# Nanobody mutants at the interface with a DUF4186 protein

The target is the DUF4186 domain-containing protein of Methanococcus maripaludis.

Target sequence: MDISDYKKYKEIYKKLMKSEFRAKFQLNNQDKEYIKNKGINKIQNHAFEFLNTRIKPGFIKNDGKQTPMKGHPVFIAQHATATCCRGCIQKWHKFPKNKELTDEEVEYLVGLVMFWINIQMMD

Starting nanobody, numbered sequentially: EVQLVESGGGLVQPGRSLTLSCAASGFSIWSFAMGWYRQAPGKQRELVAAIIRFSTKYADSVKGRFTISRDNAKNSIYLQMNSLRPEDTALYYCAAENLRRDLFYWGQGTQVTVSS

Predicted complex (target, then binder):
């Protein structure tokens, strides 16, 4: 586990929380119970699956619509961390749209999603 | 009356082990990201290890040698330091952070000196 990514996640988290839109996303008690029941490793696997299938491709028809606004806690985390679409990822995380994300870039984004979830679970 | 009190520092020879402890009072460590920082003379304070609810993080320079752990019943965290090197010589600080509430607390530090 790399402390340099932890430092970057803290920095980007603080910037995201200055955005009224991003700061409003929260896990409710049902979301937290789902995470506890599934286990954090399973949730991380879900996050990896969602990003690999919905976000990683170089071309996405209807970019901006590929991450639901509710349902799975990972979807909520993606909106909170601006990892929900390629436009948001380019703006906030500087990974160019119109290119397939690398495996390293997907790992970084999944890590940020899981970082946000960890913070939410501390309450 | 938040306090973080470090202990366990000392002078040890290279290759030996040391365990640092940090006892927290005035808050629950369960609700905070807990960490160990260190500061060598003339250097900036650096994060060495962190424990966040479900995960741990380590600096590359200590990975595989240091282990952070948590005991919620004692409201304490620990740093097991193995295979110590002279470059690990520093003042080690316990820290607690709650990013959502913008809270950050420091301990006063415990000195670790690795020298032959």
């Amino acid at each position: 586990m790399d402390i340099s990514d932890y430092k970057k996640y803290k920095e980007i988290y603080k910037k995201l929380m200055k955005s009224e839109f991003r700061a409003k996303f929260q896990l409710n008690n049902q979301d937290k119970e789902y995470i506890k029941n599934k286990g954090i490793n399973k949730i991380q696997n879900h996050a990896f699956e969602f990003l690999n299938t919905r976000i990683k491709p170089g071309f996405i028809k209807n970019d901006g619509k590929q991450t639901p606004m509710k349902g799975h806690p990972v979807f909520i985390a993606q909106h909170a961390t601006a990892t929900c679409c390629r436009g948001c990822i380019q703006k906030w995380h500087k990974f160019p749209k119109n290119k397939e994300l690398t495996d390293e870039e997907v790992e970084y984004l999944v890590g940020l999603v899981m970082f946000w979830i960890n913070i939410q679970m501390m309450d | 009356e938040v306090q973080l009190v470090e202990s366990g520092g000392g002078l040890v020879q290279p290759g030996r082990s040391l365990t640092l402890s940090c006892a927290a009072s005035g808050f629950s460590i369960w609700s905070f990201a807990m960490g160990w920082y260190r500061q060598a003379p003339g250097k900036q304070r650096e994060l060495v290890a962190a424990i966040i609810r479900f995960s741990t993080k380590y600096a590359d320079s200590v990975k595989g040698r240091f282990t952070i752990s948590r005991d919620n019943a004692k409201n304490s965290i620990y740093l097991q330091m193995n295979s110590l090197r002279p470059e690990d010589t520093a003042l080690y600080y316990c820290a607690a952070e709650n990013l959502r509430r913008d809270l950050f607390y420091w301990g006063q530090g415990t000195q670790v000196t690795v020298s032959s």

All structures and changes in binding are computational predictions, unconfirmed by measurement.

## The target's chain ends and helical face

The first mutant changes binder tryptophan 30 to serine in CDR1, where the indole only grazes target Met122. Introduced into this binder, the mutation is a large predicted improvement for binding. Ser30 lies against the target's terminal Asp123 and hydrogen-bonds to it, including backbone to backbone. Binder Arg100 trades its salt bridge with Asp123 for hydrogen bonds to the target backbone. A small polar residue probably lets the terminus approach more closely. This mutant becomes the parent sequence.

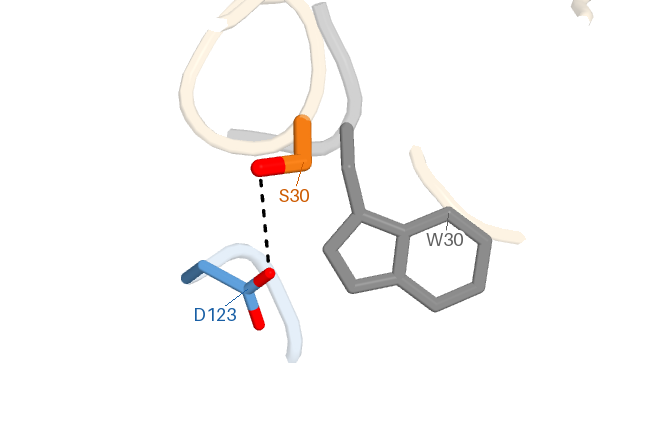
Tryptophan 30 to serine beside target Asp123, with the old side chain gray, the new one orange and the target blue. Each close-up shows one of several predicted models, with close polar atoms joined by dashes; the discussion ignores those that don't recur across predictions.

In CDR2, isoleucine 52 to serine replaces a side chain resting against target Tyr6, Phe115, Asn118 and Met122. In this mutant, predicted recognition of the target is far poorer. Ser52 offers only a hydrogen bond to Asn118, and binder Ser30 loses target Asp123. A hydroxyl is probably a poor substitute for hydrocarbon against this largely nonpolar patch.

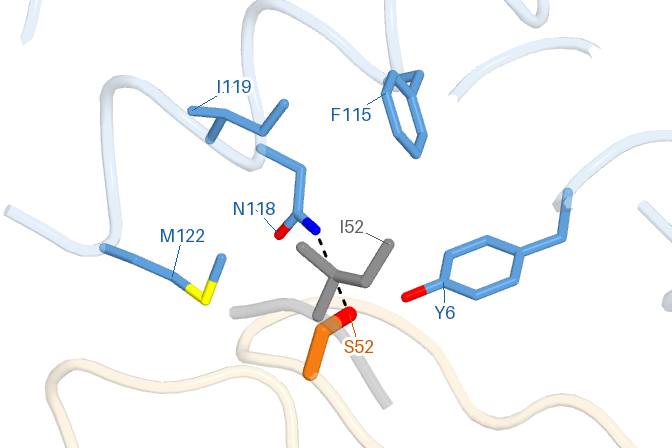
Isoleucine 52 to serine, with target Tyr6, Phe115, Asn118 and Met122.

Tyrosine 58 to methionine alters a CDR2 residue that brushes target Asp2 and Ile3. With this mutation, the parent sequence is expected to be matched as a binder, and Tyr58 stays. Met58 finds no stable contact, and binder Ile52 loses its packing with target Tyr6 and Met122. The ring at position 58 appears to contribute little.

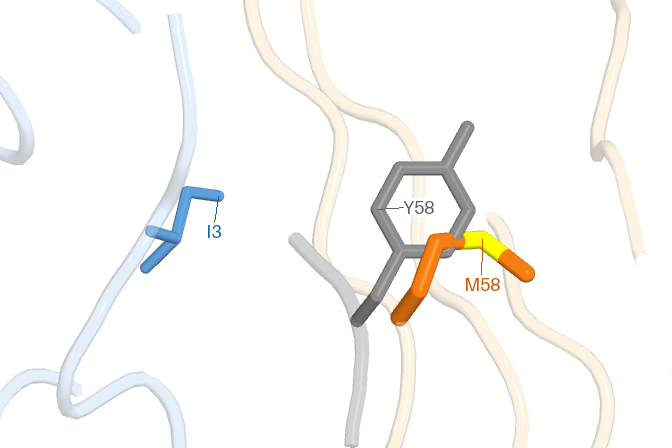
Tyrosine 58 to methionine, with target Ile3.

In CDR3, aspartate 102 to glycine removes a carboxylate in marginal contact with target Lys14. In predicted binding, the mutant is on par with the parent sequence, which is kept. Gly102 has no lasting partner, suggesting that the opposite charges meet too loosely to matter.

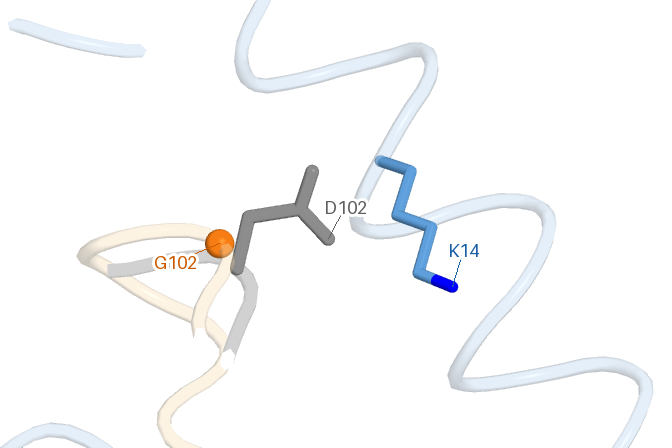
Aspartate 102 to glycine, with target Lys14.

Isoleucine 52 to histidine again changes the binder residue that meets target Tyr6, Phe115, Asn118 and Met122. The mutation yields a looser predicted binder. His52 keeps Tyr6 and Asn118 but gives up Phe115 and Met122, while binder Ser30 separates from target Asp123. The flat, polar imidazole presumably fits this patch less well than a branched aliphatic group.

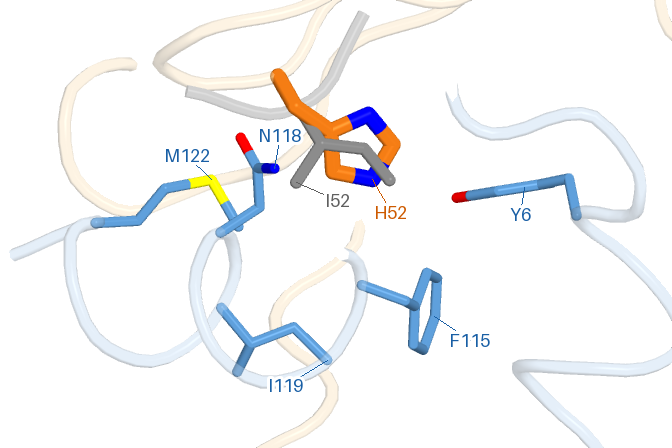
Isoleucine 52 to histidine, with target Tyr6, Phe115, Asn118 and Met122.

## The surface around target Ile119

Arginine 100 to tryptophan replaces a CDR3 residue that leans on target Ile119 and hydrogen-bonds to the backbone of Met122 and Asp123. For binding to the target, the mutation is computed to be detrimental. Trp100 merely skims target Tyr13. The likely cost is the loss of hydrogen bonds from a long, flexible donor, with little packing in return.

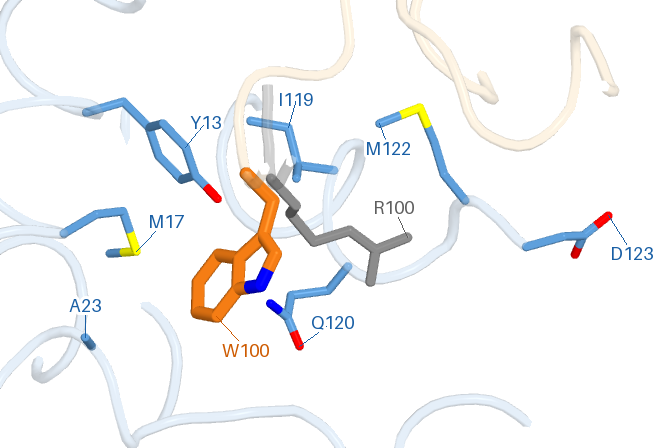
Arginine 100 to tryptophan, with target Tyr13, Ile119, Met122 and Asp123.

Alanine 33 to isoleucine enlarges a CDR1 side chain that scarcely reaches target Tyr6 and Met122. In this binder, the change is a predicted improvement for binding. Ile33 packs against target Ile119, which binder Leu99 relinquishes. Binder Arg100 gains contact with target Tyr13 and loses its bond to Met122. The larger hydrophobic group probably fills space that alanine leaves empty, and Ile33 joins Ser30 in the parent sequence.

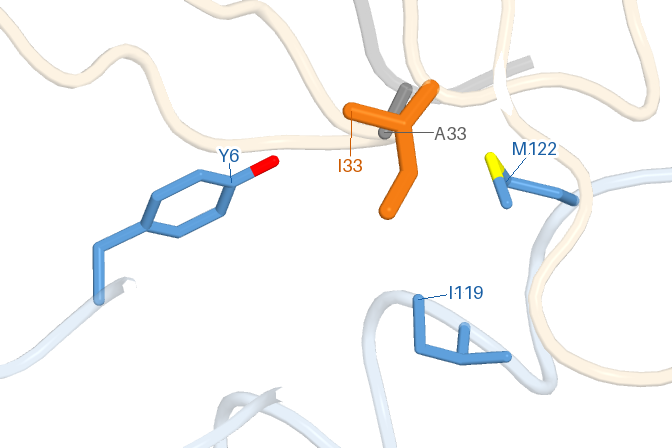
Alanine 33 to isoleucine, with target Tyr6, Ile119 and Met122.

Isoleucine 52 to leucine moves the branch point of a binder side chain now touching target Phe115, Asn118 and Met122. Modelled recognition of the target is intact, and Ile52 is retained. Leu52 holds Phe115 and Asn118, and the backbone of binder Arg53 gains a hydrogen bond to Asn118. Aliphatic character seems more important here than exact shape. Binder Ser30 again loses target Asp123, so that loss alone may not explain the serine and histidine results.

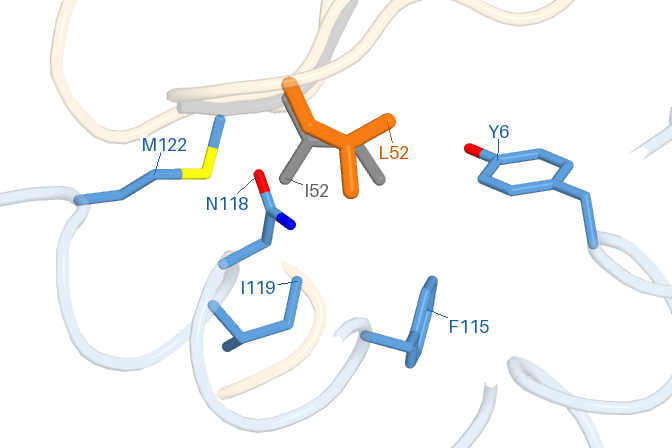
Isoleucine 52 to leucine, with target Phe115, Asn118 and Met122.

Arginine 100 to lysine keeps the charge of a binder residue that now rests on target Tyr13 and Ile119. If the mutation is made, the parent sequence is predicted to be equalled in binding, so Arg100 remains. Lys100 makes only glancing contact with target Tyr13, Ile119 and Gln120, which suggests that arginine's packing is worth little in this background.

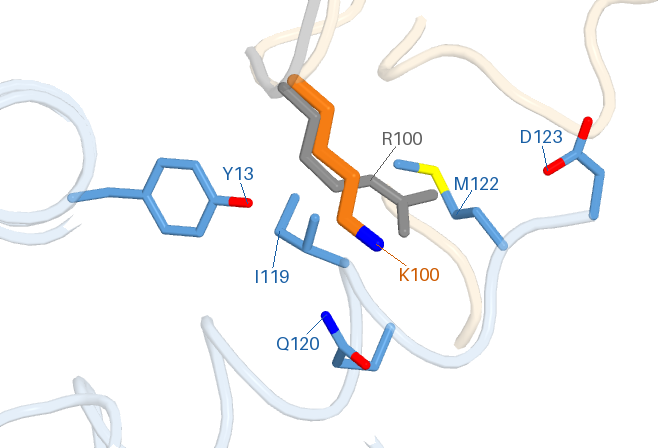
Arginine 100 to lysine, with target Tyr13, Ile119 and Gln120.

## The target's C-terminal edge

Arginine 53 to leucine changes a CDR2 residue that contacts target Asn118, Met121 and Met122, hydrogen-bonds to the Met121 backbone and sits near the similarly charged Lys36. In terms of predicted binding, the mutant is inferior to the parent sequence. Leu53 keeps both methionines but not the hydrogen bond. Target Asp123 leaves binder Ser30 and forms a salt bridge with binder Arg100. A nonpolar residue here may unsettle the polar contacts around the terminus.

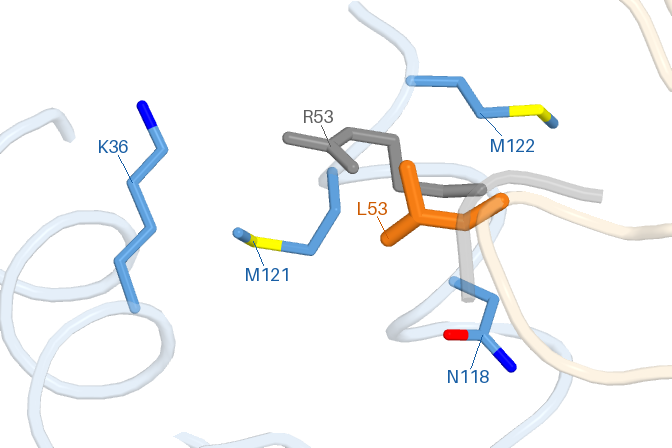
Arginine 53 to leucine, with target Lys36, Asn118, Met121 and Met122.

Serine 30 to tyrosine puts an aromatic ring where the binder hydrogen-bonds to target Asp123. Applied to the parent sequence, it is expected to yield a looser binder. Tyr30 lies on target Met122 and loses Asp123, which pairs with binder Arg100 instead. Tyrosine also carries a hydroxyl, but probably too far from the backbone to stand in for serine's.

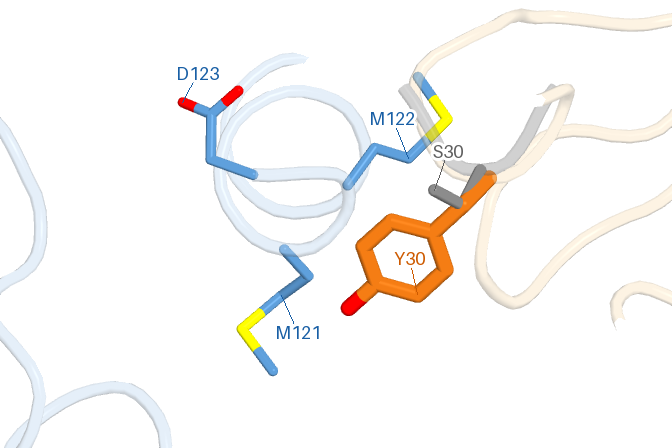
Serine 30 to tyrosine, with target Met121, Met122 and Asp123.

Serine 30 to isoleucine exchanges the same partner of target Asp123 for a branched hydrocarbon. The predicted effect on binding is detrimental. Ile30 hardly reaches target Met122, and the bonds to Asp123 disappear, as do links from binder Ser55 to target Asn118 and from binder Glu97 to target Lys14. Together with tryptophan and tyrosine, this points to a preference for a small polar residue.

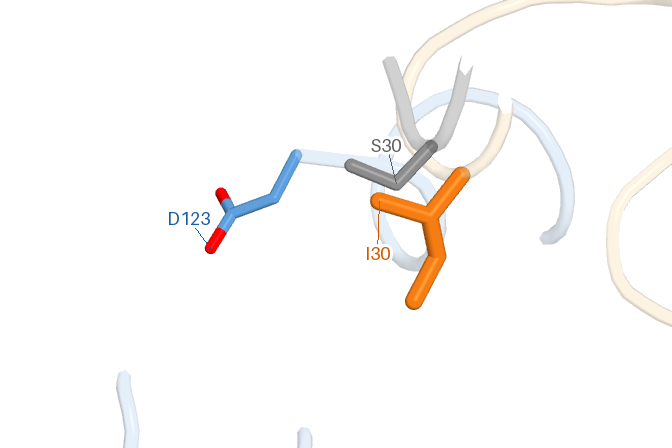
Serine 30 to isoleucine, with target Asp123.

## The target's N-terminal segment and the interface rim

Lysine 57 to tyrosine alters a CDR2 residue lying across target Met1, Ile3 and Tyr6. Introduced here, the mutation improves predicted binding. Tyr57 contacts Met1, Asp2 and Tyr6, and neighbouring binder Tyr58 forms backbone-to-backbone hydrogen bonds with target Met1 and Ile3. Binder Ile52 also gains target Ile119. The rigid ring may help seat the target's N-terminal segment along CDR2. Tyr57 is carried forward with Ser30 and Ile33.

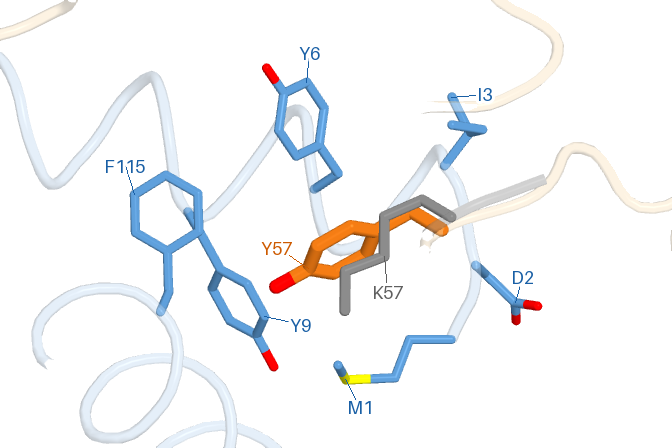
Lysine 57 to tyrosine, with target Met1, Asp2, Ile3 and Tyr6.

Arginine 53 to glutamate reverses the charge of the binder residue that touches target Met121 and Met122 and bonds to the Met121 backbone. In this mutant, computed recognition is preserved, and the parent sequence stands. Glu53 keeps both methionines without the hydrogen bond. Leucine makes the same contacts yet fares worse in an earlier background, so polarity may matter more than that bond or a positive charge.

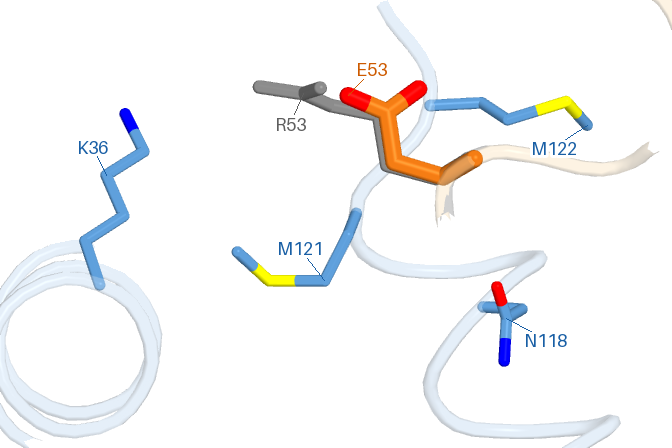
Arginine 53 to glutamate, with target Lys36, Met121 and Met122.

Tyrosine 57 to methionine substitutes a flexible chain for the binder ring on target Met1, Asp2 and Tyr6. Against this mutant, the parent sequence is predicted to remain the better binder. Met57 retains Met1 and Tyr6, but binder Tyr58 loses its bond to Met1, and binder Ala50 and Ile52 lose target Tyr6 and Met122, respectively. Like lysine, methionine may be too mobile to steady this region.

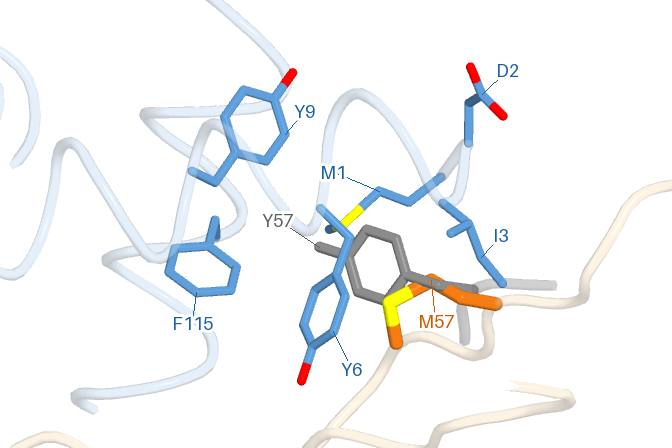
Tyrosine 57 to methionine, with target Met1, Asp2 and Tyr6.

Phenylalanine 54 to tyrosine adds a hydroxyl to a CDR2 residue that nestles against target Ile40, Asn118 and Met121 and bonds to Asn118 through its backbone. In modelled binding, the mutant is level with the parent sequence and is not adopted. Tyr54 reproduces these contacts, although binder Arg53 slips off target Met122. The shared ring apparently does the packing, with the hydroxyl adding little.

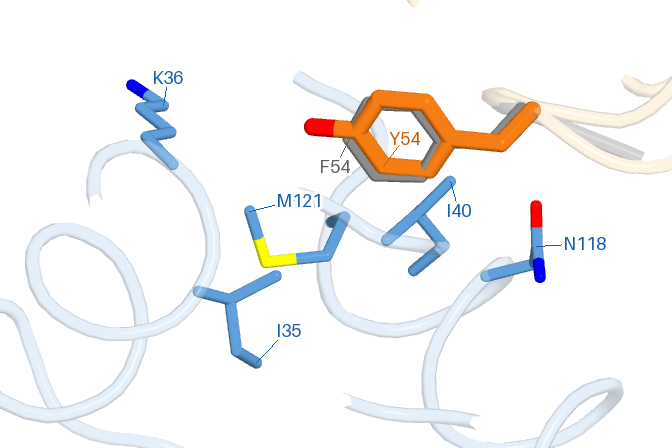
Phenylalanine 54 to tyrosine, with target Ile40, Asn118 and Met121.

Leucine 99 to methionine changes a CDR3 side chain set against target Lys10, Tyr13 and Phe115. It yields a binder predicted to be equivalent to the parent sequence, which keeps Leu99. Met99 holds Lys10 and Tyr13 and exchanges Phe115 for target Lys14. Either hydrophobic residue seems able to cover this surface, to which lysines can contribute their aliphatic stems.

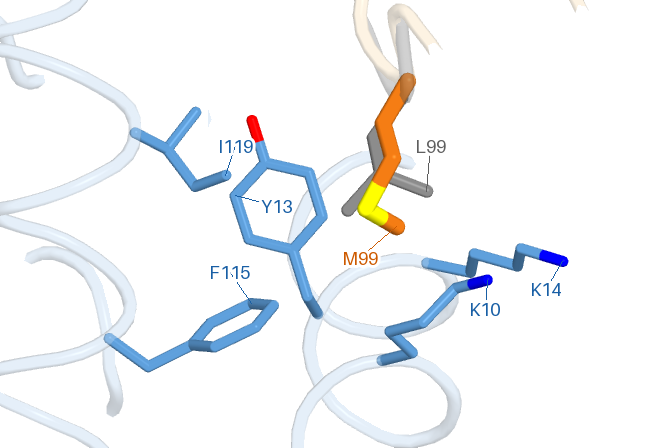
Leucine 99 to methionine, with target Lys10, Tyr13, Lys14 and Phe115.

Tyrosine 57 to valine shrinks the binder residue covering target Met1, Asp2 and Tyr6. For binding, the mutation is predicted to be neutral, and Tyr57 stays. Val57 touches target Met1, Ile3 and Tyr6, while binder Glu97 regains a salt bridge with target Lys14. Binder Tyr58 loses its bond to Met1, as in the methionine mutant, so neither that bond nor a ring appears essential. Limited flexibility may be what valine and tyrosine have in common.

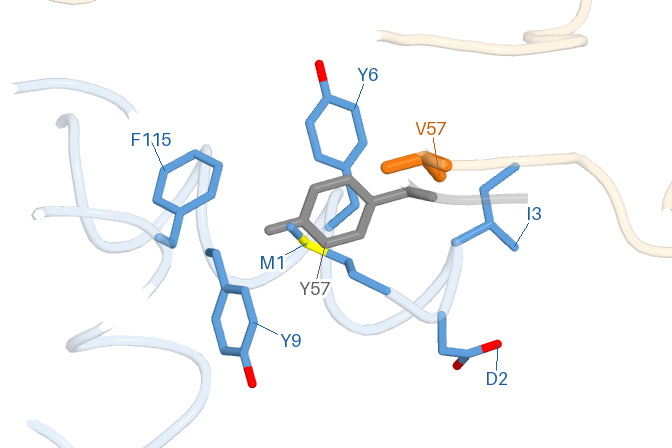
Tyrosine 57 to valine, with target Met1, Asp2, Ile3 and Tyr6.

Arginine 100 to tryptophan recurs in a binder whose arginine now only brushes target Tyr13, Ile119, Gln120 and Met122. In this setting it is a neutral change for predicted binding and is not kept. Trp100 settles on Ile119 and Met122. The contrast with its earlier result plausibly arises because arginine no longer has hydrogen bonds to lose and the indole now finds some packing.

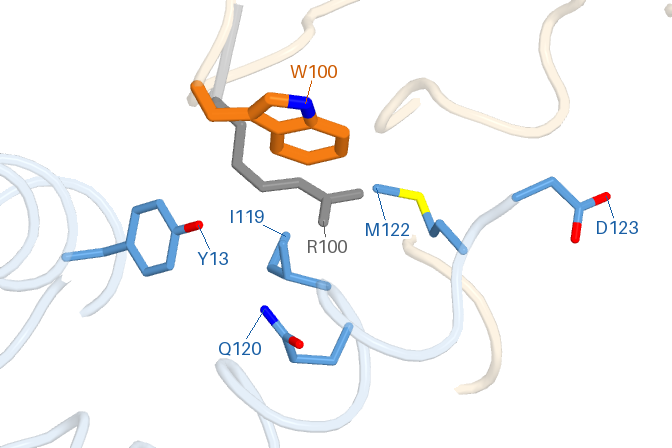
Arginine 100 to tryptophan, with target Tyr13, Ile119, Gln120 and Met122.

## The interface as a whole

The highest-ranked design combines tryptophan 30 to serine, alanine 33 to isoleucine and lysine 57 to tyrosine. It is predicted to bind far better than the starting nanobody, and its interface is modelled with confidence.

Final sequence: EVQLVESGGGLVQPGRSLTLSCAASGFSISSFIMGWYRQAPGKQRELVAAIIRFSTYYADSVKGRFTISRDNAKNSIYLQMNSLRPEDTALYYCAAENLRRDLFYWGQGTQVTVSS

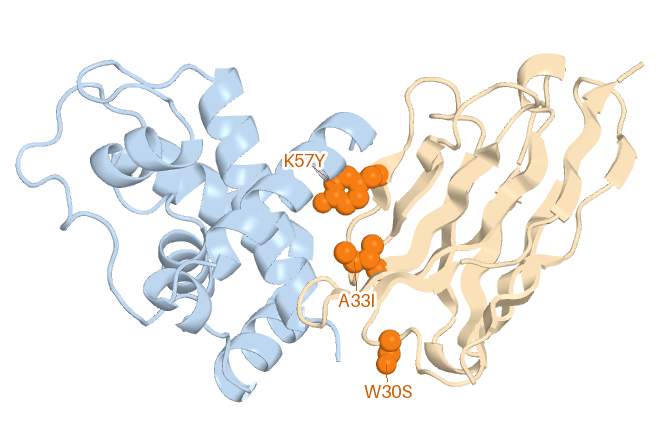
The final complex, with the target pale blue, the binder pale orange and the side chains that differ from the start as orange spheres.

The predictions favor an aliphatic centre, with isoleucine at binder position 33 and isoleucine or leucine at 52, facing the patch formed by target Tyr6, Phe115, Ile119 and Met122. At the target's C terminus, they favor a small hydrogen-bonding serine at binder position 30. At its N terminus, tyrosine or valine suits binder position 57, where the adjoining CDR2 backbone pairs with the target's.

Around these contacts, the binder accepts phenylalanine or tyrosine at 54, leucine or methionine at 99, and arginine or glutamate at 53. Positions 58 and 102 tolerate the one substitution tried at each. The predictions disfavor polar residues at 52, bulky ones at 30, long flexible chains at 57 and leucine at 53, as well as tryptophan at 100 when the arginine it replaces is hydrogen-bonded to the target.